Biochemist: The target is a response regulator from Cyanophyceae. No affinity has been measured here: the structures and the binding outcomes alike are computed predictions. Residues are numbered sequentially along each chain, not by an antibody scheme.

Target sequence: MITVLVIEDNLDFQKVLVTWLYLENFFVLTAENGAVGLQMIRTEQPDMVLCDLHMPILNGMSLLKLIRQEPKIASTFFFIMTAGCEDAAYQEAQRYRVDGWIDKSRIWERIPEIIAGRFR

Starting nanobody: QVQLVESGGGLVRTGGSLRLSCAASGSLSDEFVVKWYRQAPGLQREWIATISDLRPPKYASSVEGRFTGSRENEETVYLYLNNLEPEDTAVYYCEVFDVDRLERYWGQGTQVTVSS

The predicted pose of the binder on its target:
Amino acid sequence: MITVLVIEDNLDFQKVLVTWLYLENFFVLTAENGAVGLQMIRTEQPDMVLCDLHMPILNGMSLLKLIRQEPKIASTFFFIMTAGCEDAAYQEAQRYRVDGWIDKSRIWERIPEIIAGRFR
Amino acid sequence: QVQLVESGGGLVRTGGSLRLSCAASGSLSDEFVVKWYRQAPGLQREWIATISDLRPPKYASSVEGRFTGSRENEETVYLYLNNLEPEDTAVYYCEVFDVDRLERYWGQGTQVTVSS
């Protein structure tokens, strides 16, 4: 069973995404900000992380940088979700080896593609 | 705190039928998802069915056509087990996801034993 951590501060979107993932037979963990998300990555070692770019406390870019610098979690399968075009943030995420960049409007088609490519 | 109770298990002959139920002891939101799992001795827990108002029911290939889930109300879901085989012998569990609360609840399981 694949474990997905959703890090998202918008609780309405989190509910929709988590419900969808639950219906697709994933085990789902949630965090409302990057600081909680970081602690959960350390303790739960999820198979996949879906993290919003813009969040209070610790944003998605800062979280990506932190996990890539911590040896035990540096290889975390980590995706950034965004609602818009953010070229500079995209280039920065590439430098920190983000595993993917997901437009929230296309997330329902992107997640199955990602799973099929990685977990078969 | 919501607690789930599975019931309806028992001993049945090959080809027999059982009706399992998953009942909540507290209030659930109007929208919830039920999953059924089973665990045979010495094996990992296996997903077998997903029942919700959001989508048509889904079944694992091992039980499709033989098992049917239905939602009775906000507090009870049934799983009809038909044409049972010895390989269906397991403890059956329900898990409920409350959509509005984003909470999951688990039952303790009910034993199904299918004799040859």

Is it true that L54D in CDR2 plus L102S in CDR3 would leave binding to the target unaffected?

Structural biologist: No, binding is predicted to drop, so the start remains the best design so far. Neither the start nor the mutant gets a pose the model trusts, so there are no contacts to compare. Both swaps replace a greasy leucine, one with a charged side chain and one with a small polar one. That may cost hydrophobic contact, but the model can't show where.

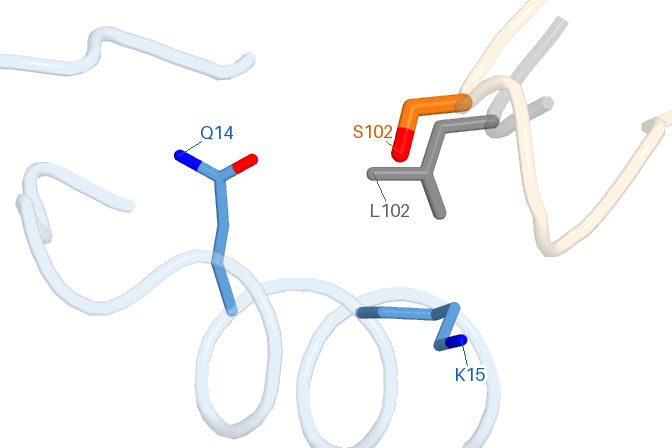
Close-up of L102S, with the old side chain in gray, the new one in orange and the target's Gln14 and Lys15 in blue. In every panel, a dashed line is a polar contact in that particular model; the discussion ignores those that don't recur across predictions.

Biochemist: What happens to affinity for the target when S52L in CDR2 and R104H in CDR3 are introduced into the starting binder?

Structural biologist: Affinity is predicted to fall, and the start stays in place. Again neither version is placed reliably against the target, so the contacts don't explain the result. Leucine brings grease to position 52 and histidine shortens the side chain at 104, but the two can't be told apart here.

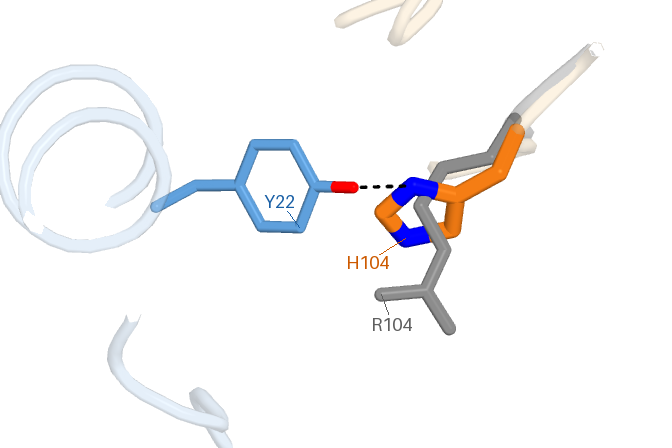
Close-up of R104H, with the old binder laid onto the new pose and the target's Tyr22 drawn.

Biochemist: Both of these are in CDR2: S52N and R55F. How does that mutant stack up against the best design so far?

Structural biologist: Ahead of it, by prediction, and both swaps are carried forward. The start had no dependable pose, but this mutant does. The binder's Phe55 lies against the target's Val16, Thr19, Trp20 and Leu23, while Asn52 touches Leu23. A likely reason is that an aromatic ring suits this mostly hydrophobic patch better than a charged arginine. The swaps came together, though, so Asn52 may share the credit.

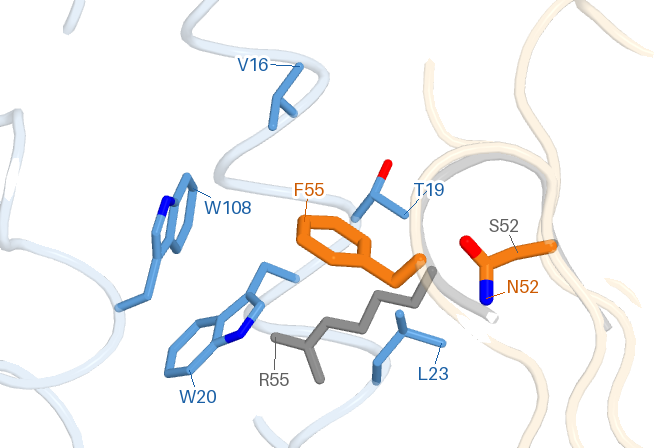
Close-up of R55F and S52N, with the old binder laid onto the new pose and the target's Val16, Thr19, Trp20, Leu23 and Trp108 drawn.

Biochemist: Would L54F together with F55H, neighbors in CDR2, be a step backward for this binder?

Structural biologist: Yes, binding is expected to worsen by a large margin, so both swaps are dropped. In the best design so far, Leu54 rests on the target's Val16 and Thr19, beside the patch Phe55 covers. With the pair changed, the model loses its grip on the pose. Histidine is more polar than phenylalanine and phenylalanine is bulkier than leucine, so either could disturb the fit.

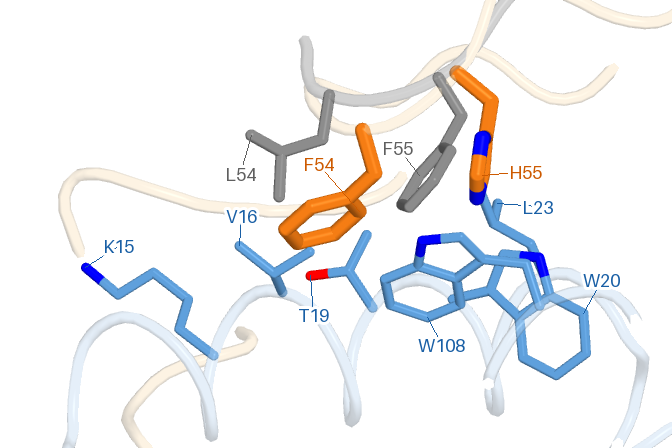
Close-up of F55H and L54F, with the mutant laid onto the earlier design's pose and the target's Lys15, Val16, Thr19, Trp20, Leu23 and Trp108 drawn.

Biochemist: We would like to know, if possible, whether V99L in CDR3 should be considered a downgrade from the best design so far.

Structural biologist: Yes, a large downgrade, according to the model, and Val99 stays. That valine sits against the target's Lys15 and Val18. Leucine is just as hydrophobic but slightly larger, and with it the pose is no longer reliable. As this is a single swap, the loss belongs to it. The likeliest reason is size: there may be no room for the extra bulk.

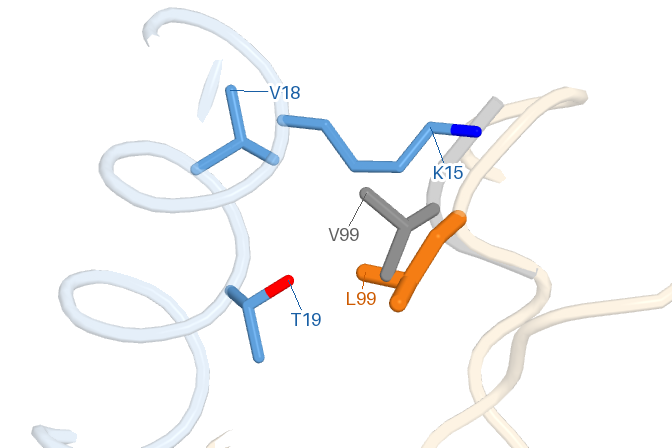
Close-up of V99L, with the target's Lys15, Val18 and Thr19 drawn.

Biochemist: Is it true that L54F in CDR2 with L102G in CDR3 would leave binding unaffected?

Structural biologist: No, binding is predicted to drop sharply, and neither swap is kept. Before the change, Leu54 contacts the target's Val16 and Thr19, and Leu102 reaches Thr30. Afterward no trustworthy interface remains. Glycine has no side chain, so whatever Leu102 contributed is probably gone, but the larger ring at 54 may be just as much to blame.

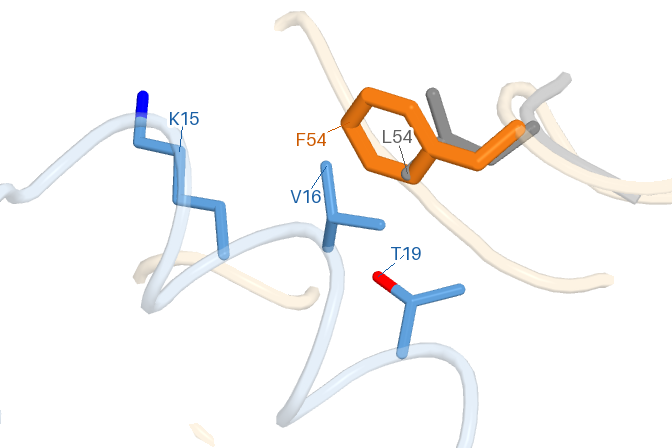
Close-up of L54F, with the target's Lys15, Val16 and Thr19 drawn.

Biochemist: What happens to affinity when V33N and K35I, both in CDR1, are introduced?

Structural biologist: Affinity is predicted to fall a long way, so Val33 and Lys35 remain. Val33 lies against the target's Tyr22 and Leu23. Lys35 also meets Tyr22 and hydrogen-bonds to the target's Asn25. The mutant has no pose to rely on. Asparagine puts a polar group where valine had greasy contact, and isoleucine can't make lysine's side-chain hydrogen bond, so either could hurt.

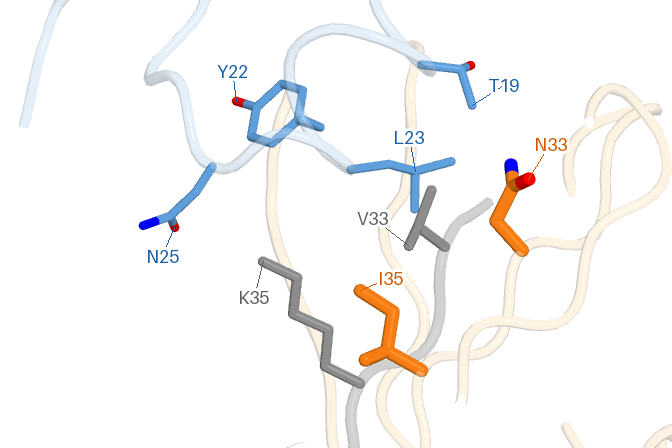
Close-up of V33N and K35I, with the target's Thr19, Tyr22, Leu23 and Asn25 drawn.

Biochemist: Now two charge-preserving swaps in CDR3, D100E and R104K. How does that mutant compare with the best design so far?

Structural biologist: Ahead of it, the model predicts, and both swaps are carried forward. The contacts give a mixed picture. Asp100 had a salt bridge with the target's Lys15, while Glu100 only grazes that lysine in this model. Lys104 rests more fully on Tyr22 than Arg104 did, and Val99 gains contact with Thr19. On the other side, Glu31 loses its contact with Lys15, and Lys35 its hydrogen bond to Asn25. The better contact with Tyr22 may help, but neither swap can be credited alone.

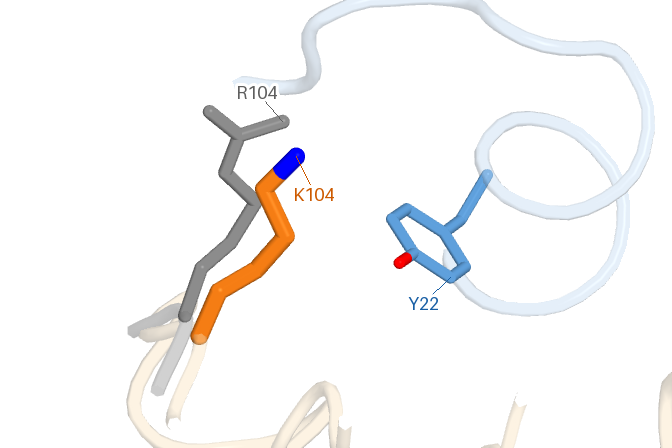
Close-up of R104K, with the target's Tyr22 drawn.

Biochemist: Would F55Y in CDR2 be a step backward for this binder?

Structural biologist: Yes, binding is predicted to worsen greatly, and Phe55 stays. Tyrosine keeps the ring and adds only a hydroxyl, yet the model can no longer place the binder with any assurance. Phe55 was nestled against the target's Val16, Thr19, Trp20 and Leu23. The swap was made alone, so the added polar group is the natural suspect in such a greasy setting.

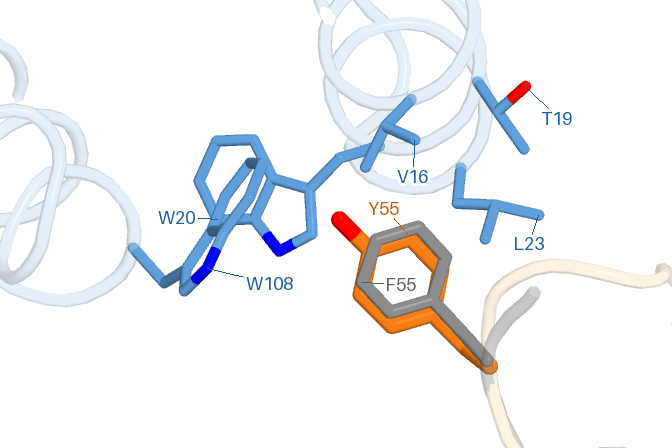
Close-up of F55Y, with the mutant laid onto the earlier design's pose and the target's Val16, Thr19, Trp20, Leu23 and Trp108 drawn.

Biochemist: Should T50S plus N52H, both in CDR2, be considered a downgrade from the best design so far?

Structural biologist: Yes, a large one by prediction, so Thr50 and Asn52 stay, even though several contacts improve. Ser50 hydrogen-bonds to the backbone of the target's Leu23, and His52 lies more firmly on Thr19 and Leu23. Lys35 gains hydrogen bonds to Asn25 and to the backbone of Tyr22, and Trp47 now meets Asn25. The visible cost is that Leu54 lets go of Val16 and Thr19. Losing that hydrophobic contact may matter, but the contacts don't fully account for so big a drop.

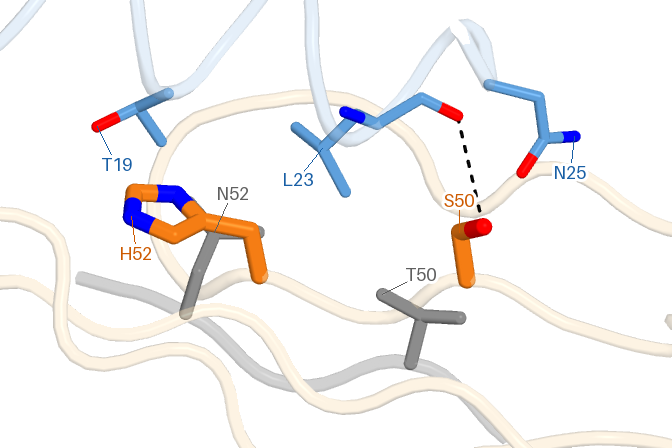
Close-up of N52H and T50S, with the target's Thr19, Leu23 and Asn25 drawn.

Biochemist: Is it true that V33E in CDR1 with F55Y in CDR2 would leave binding unaffected?

Structural biologist: No, binding is predicted to drop severely, and both swaps are rejected. Val33 touches the target's Tyr22 and Leu23, and Phe55 covers its usual patch. The mutant has no dependable pose. F55Y was already predicted to be very harmful alone, so this result says little about V33E, though a charge beside Leu23 seems unlikely to help.

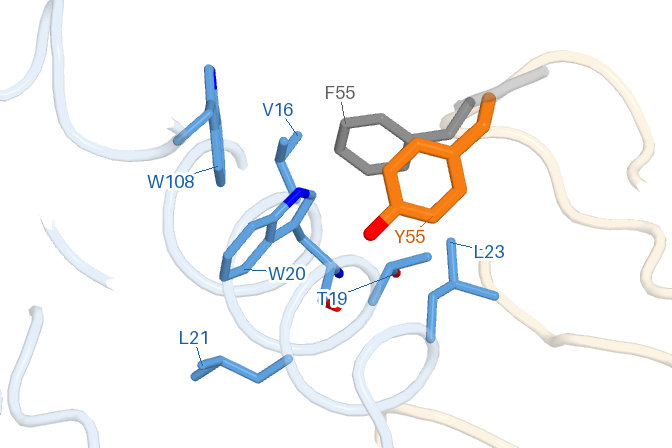
Close-up of F55Y, with the mutant laid onto the earlier design's pose and the target's Val16, Thr19, Trp20, Leu21, Leu23 and Trp108 drawn.

Biochemist: What happens to affinity when L54Q in CDR2 and F97H in CDR3 are introduced?

Structural biologist: Affinity is expected to fall steeply, so Leu54 and Phe97 stay. Leu54 sits on the target's Val16 and Thr19, and Phe97 on Val18 and Tyr22. Each swap trades a hydrophobic side chain for a polar one, which probably weakens that contact. The model finds no reliable pose afterward, and the two effects can't be separated.

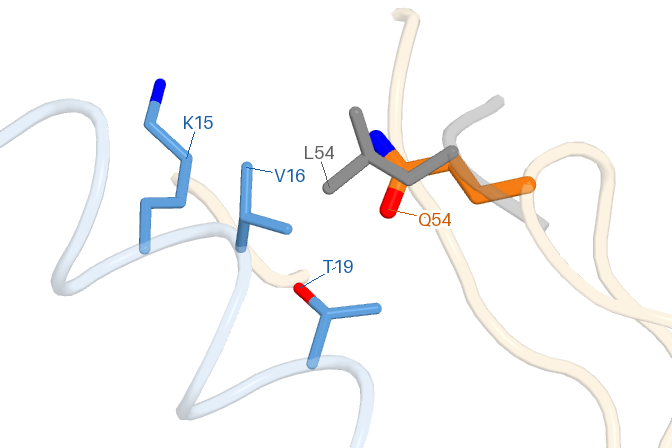
Close-up of L54Q, with the target's Lys15, Val16 and Thr19 drawn.

Biochemist: How does the mutant with K35W in CDR1 and F97Y in CDR3 stack up against the best design so far?

Structural biologist: Far behind it, by prediction, and neither swap is kept. Lys35 and Phe97 both contact the target's Tyr22, and Phe97 also reaches Val18. With tryptophan and tyrosine in their places, the pose dissolves. Tryptophan's bulk or tyrosine's added hydroxyl could be the problem, and nothing here tells us which.

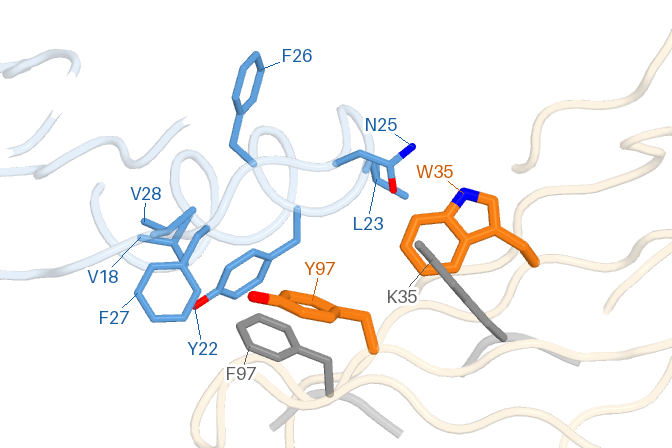
Close-up of K35W and F97Y, with the target's Val18, Tyr22, Leu23, Asn25, Phe26, Phe27 and Val28 drawn.

Biochemist: Would V33A in CDR1 with L54Q in CDR2 be a step backward?

Structural biologist: Yes, binding is predicted to worsen, though less drastically than in many of these mutants, and the pose survives. Ala33 keeps the target's Tyr22 but loses Leu23. Gln54 has only a faint hold on Val16 and Thr19, and Val99 loses Thr19. Lys35 gains contact with Leu23 and hydrogen bonds to Asn25 and the backbone of Tyr22, but that evidently doesn't compensate. Thinner hydrophobic contact is the likely reason. Val33 and Leu54 stay.

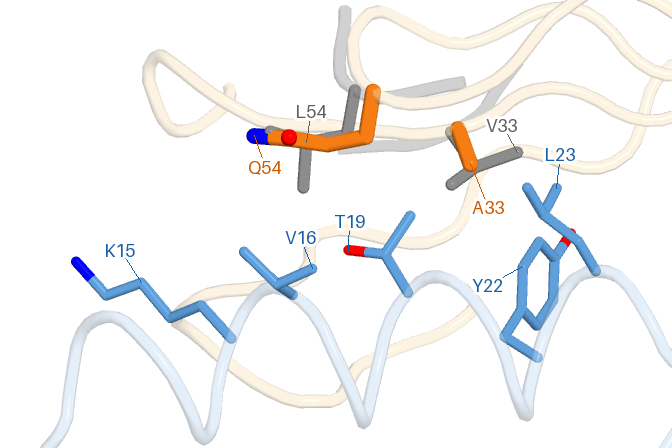
Close-up of V33A and L54Q, with the target's Lys15, Val16, Thr19, Tyr22 and Leu23 drawn.

Biochemist: Should F97I with V99Y, both in CDR3, be considered a downgrade from the best design so far?

Structural biologist: Yes, a large downgrade in the predictions, and both original residues stay. Phe97 meets the target's Val18 and Tyr22, while Val99 meets Lys15, Val18 and Thr19. The mutant has no credible pose. Tyrosine is much larger than valine, in keeping with the trouble V99L ran into, but losing the ring at 97 may contribute too.

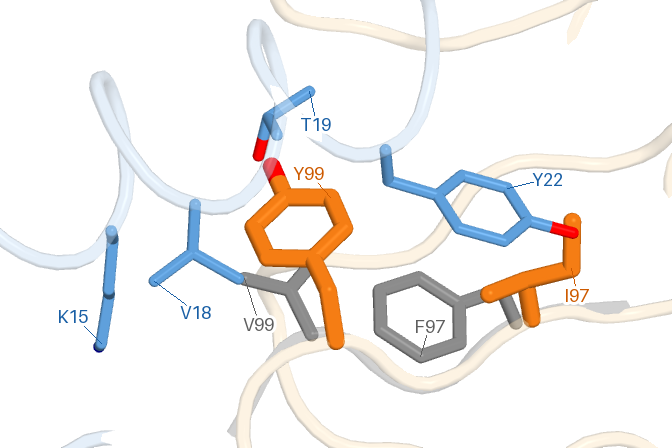
Close-up of V99Y and F97I, with the mutant laid onto the earlier design's pose and the target's Lys15, Val18, Thr19 and Tyr22 drawn.

Biochemist: Is it true that N52S in CDR2 with V99I in CDR3 would leave binding unaffected?

Structural biologist: No, a large drop is predicted, so Asn52 and Val99 stay. Asn52 makes only light contact with the target's Thr19 and Leu23, whereas Val99 is more firmly engaged. The mutant can't be placed reliably. Isoleucine is again a little larger than valine, so crowding at 99 is a reasonable guess, but N52S may play a part.

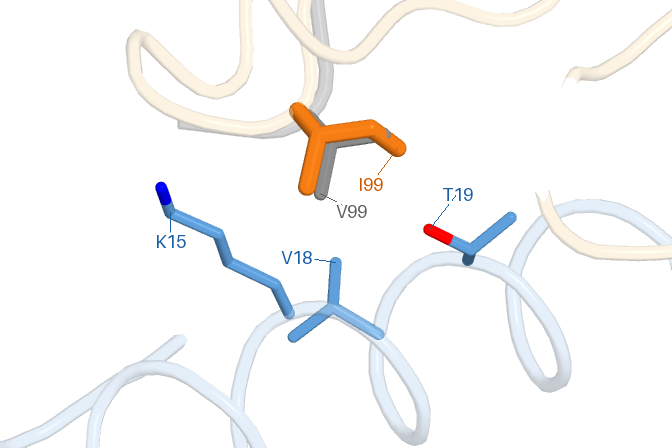
Close-up of V99I, with the target's Lys15, Val18 and Thr19 drawn.

Biochemist: What happens to affinity when K35S in CDR1 is introduced?

Structural biologist: Affinity is predicted to rise, and the swap is carried forward. Lys35 lay against the target's Tyr22, while Ser35 makes no lasting contact with the target. Val33 also loses Leu23, and Val99 loses Thr19. The one gain is a salt bridge between the binder's Lys58 and the target's Glu24. That pairing of opposite charges may help, but the contacts only partly explain the improvement.

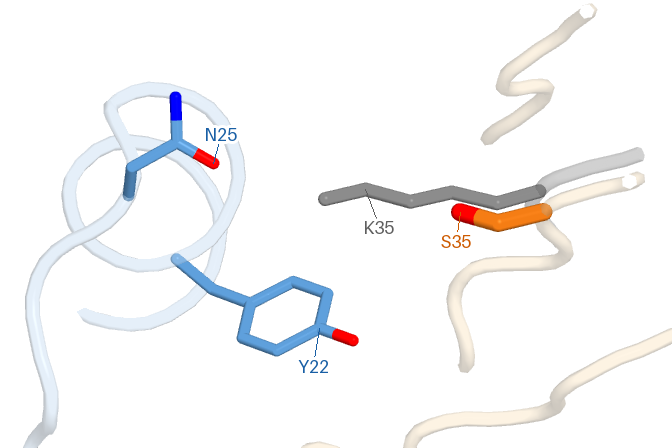
Close-up of K35S, with the target's Tyr22 and Asn25 drawn.

Biochemist: How does the mutant with N52I in CDR2 and F97I in CDR3 stack up against the best design so far?

Structural biologist: Far behind it, by prediction, and both swaps are dropped. Asn52 had only slight contact with the target's Thr19 and Leu23, while Phe97 sat on Val18 and Tyr22. Neither can be traced in the mutant, which lacks a trustworthy pose. Isoleucine is hydrophobic but not aromatic, so the missing ring at 97 may matter, though N52I could also be at fault.

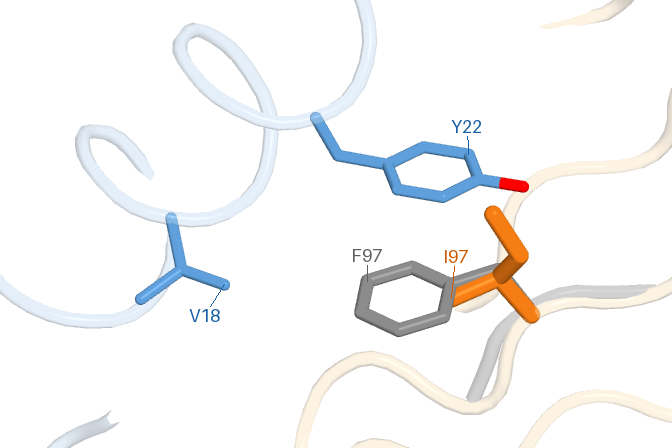
Close-up of F97I, with the mutant laid onto the earlier design's pose and the target's Val18 and Tyr22 drawn.

Biochemist: Which design is the overall best, then?

Structural biologist: The one carrying S52N, R55F, D100E, R104K and K35S. It is predicted to bind far better than the start, through an interface modelled with moderate confidence.

Final nanobody: QVQLVESGGGLVRTGGSLRLSCAASGSLSDEFVVSWYRQAPGLQREWIATINDLFPPKYASSVEGRFTGSRENEETVYLYLNNLEPEDTAVYYCEVFDVERLEKYWGQGTQVTVSS

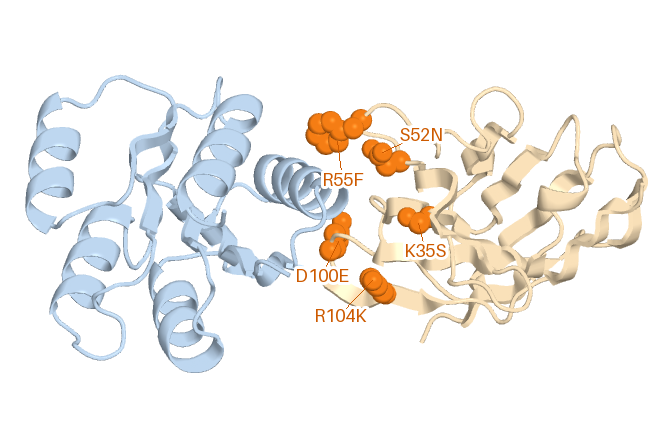
The whole final complex, with the target in pale blue, the binder in pale orange and the side chains that differ from the start as orange spheres.

Biochemist: What does this target want from a binder?

Structural biologist: The predictions favor a hydrophobic core ringed by matched charges. Position 55 should be phenylalanine, set against the target's Val16, Thr19, Trp20 and Leu23; even tyrosine is predicted to fail there. Leucine suits 54, against Val16 and Thr19, and every replacement tried there did worse, though always alongside another swap. Valine suits 99, near Lys15 and Val18. Leucine alone was harmful there, and larger side chains in general look risky. Phenylalanine at 97, valine at 33 and leucine at 102 also appear worth keeping, but their replacements were only tested in pairs.

Around that core, acids at 30 and 100 pair with the target's Lys15, and Lys58 pairs with Glu24. Lysine at 104 lies along Tyr22. Position 35 does better with a small serine than with lysine, while isoleucine and tryptophan fared badly there in paired swaps. Asparagine at 52 belongs to the best design, but its own share is unproven.

What to avoid is polar or charged groups in the hydrophobic patch, and extra bulk at 99. Nor should contacts simply be counted: T50S with N52H gained several and was still predicted to bind much worse.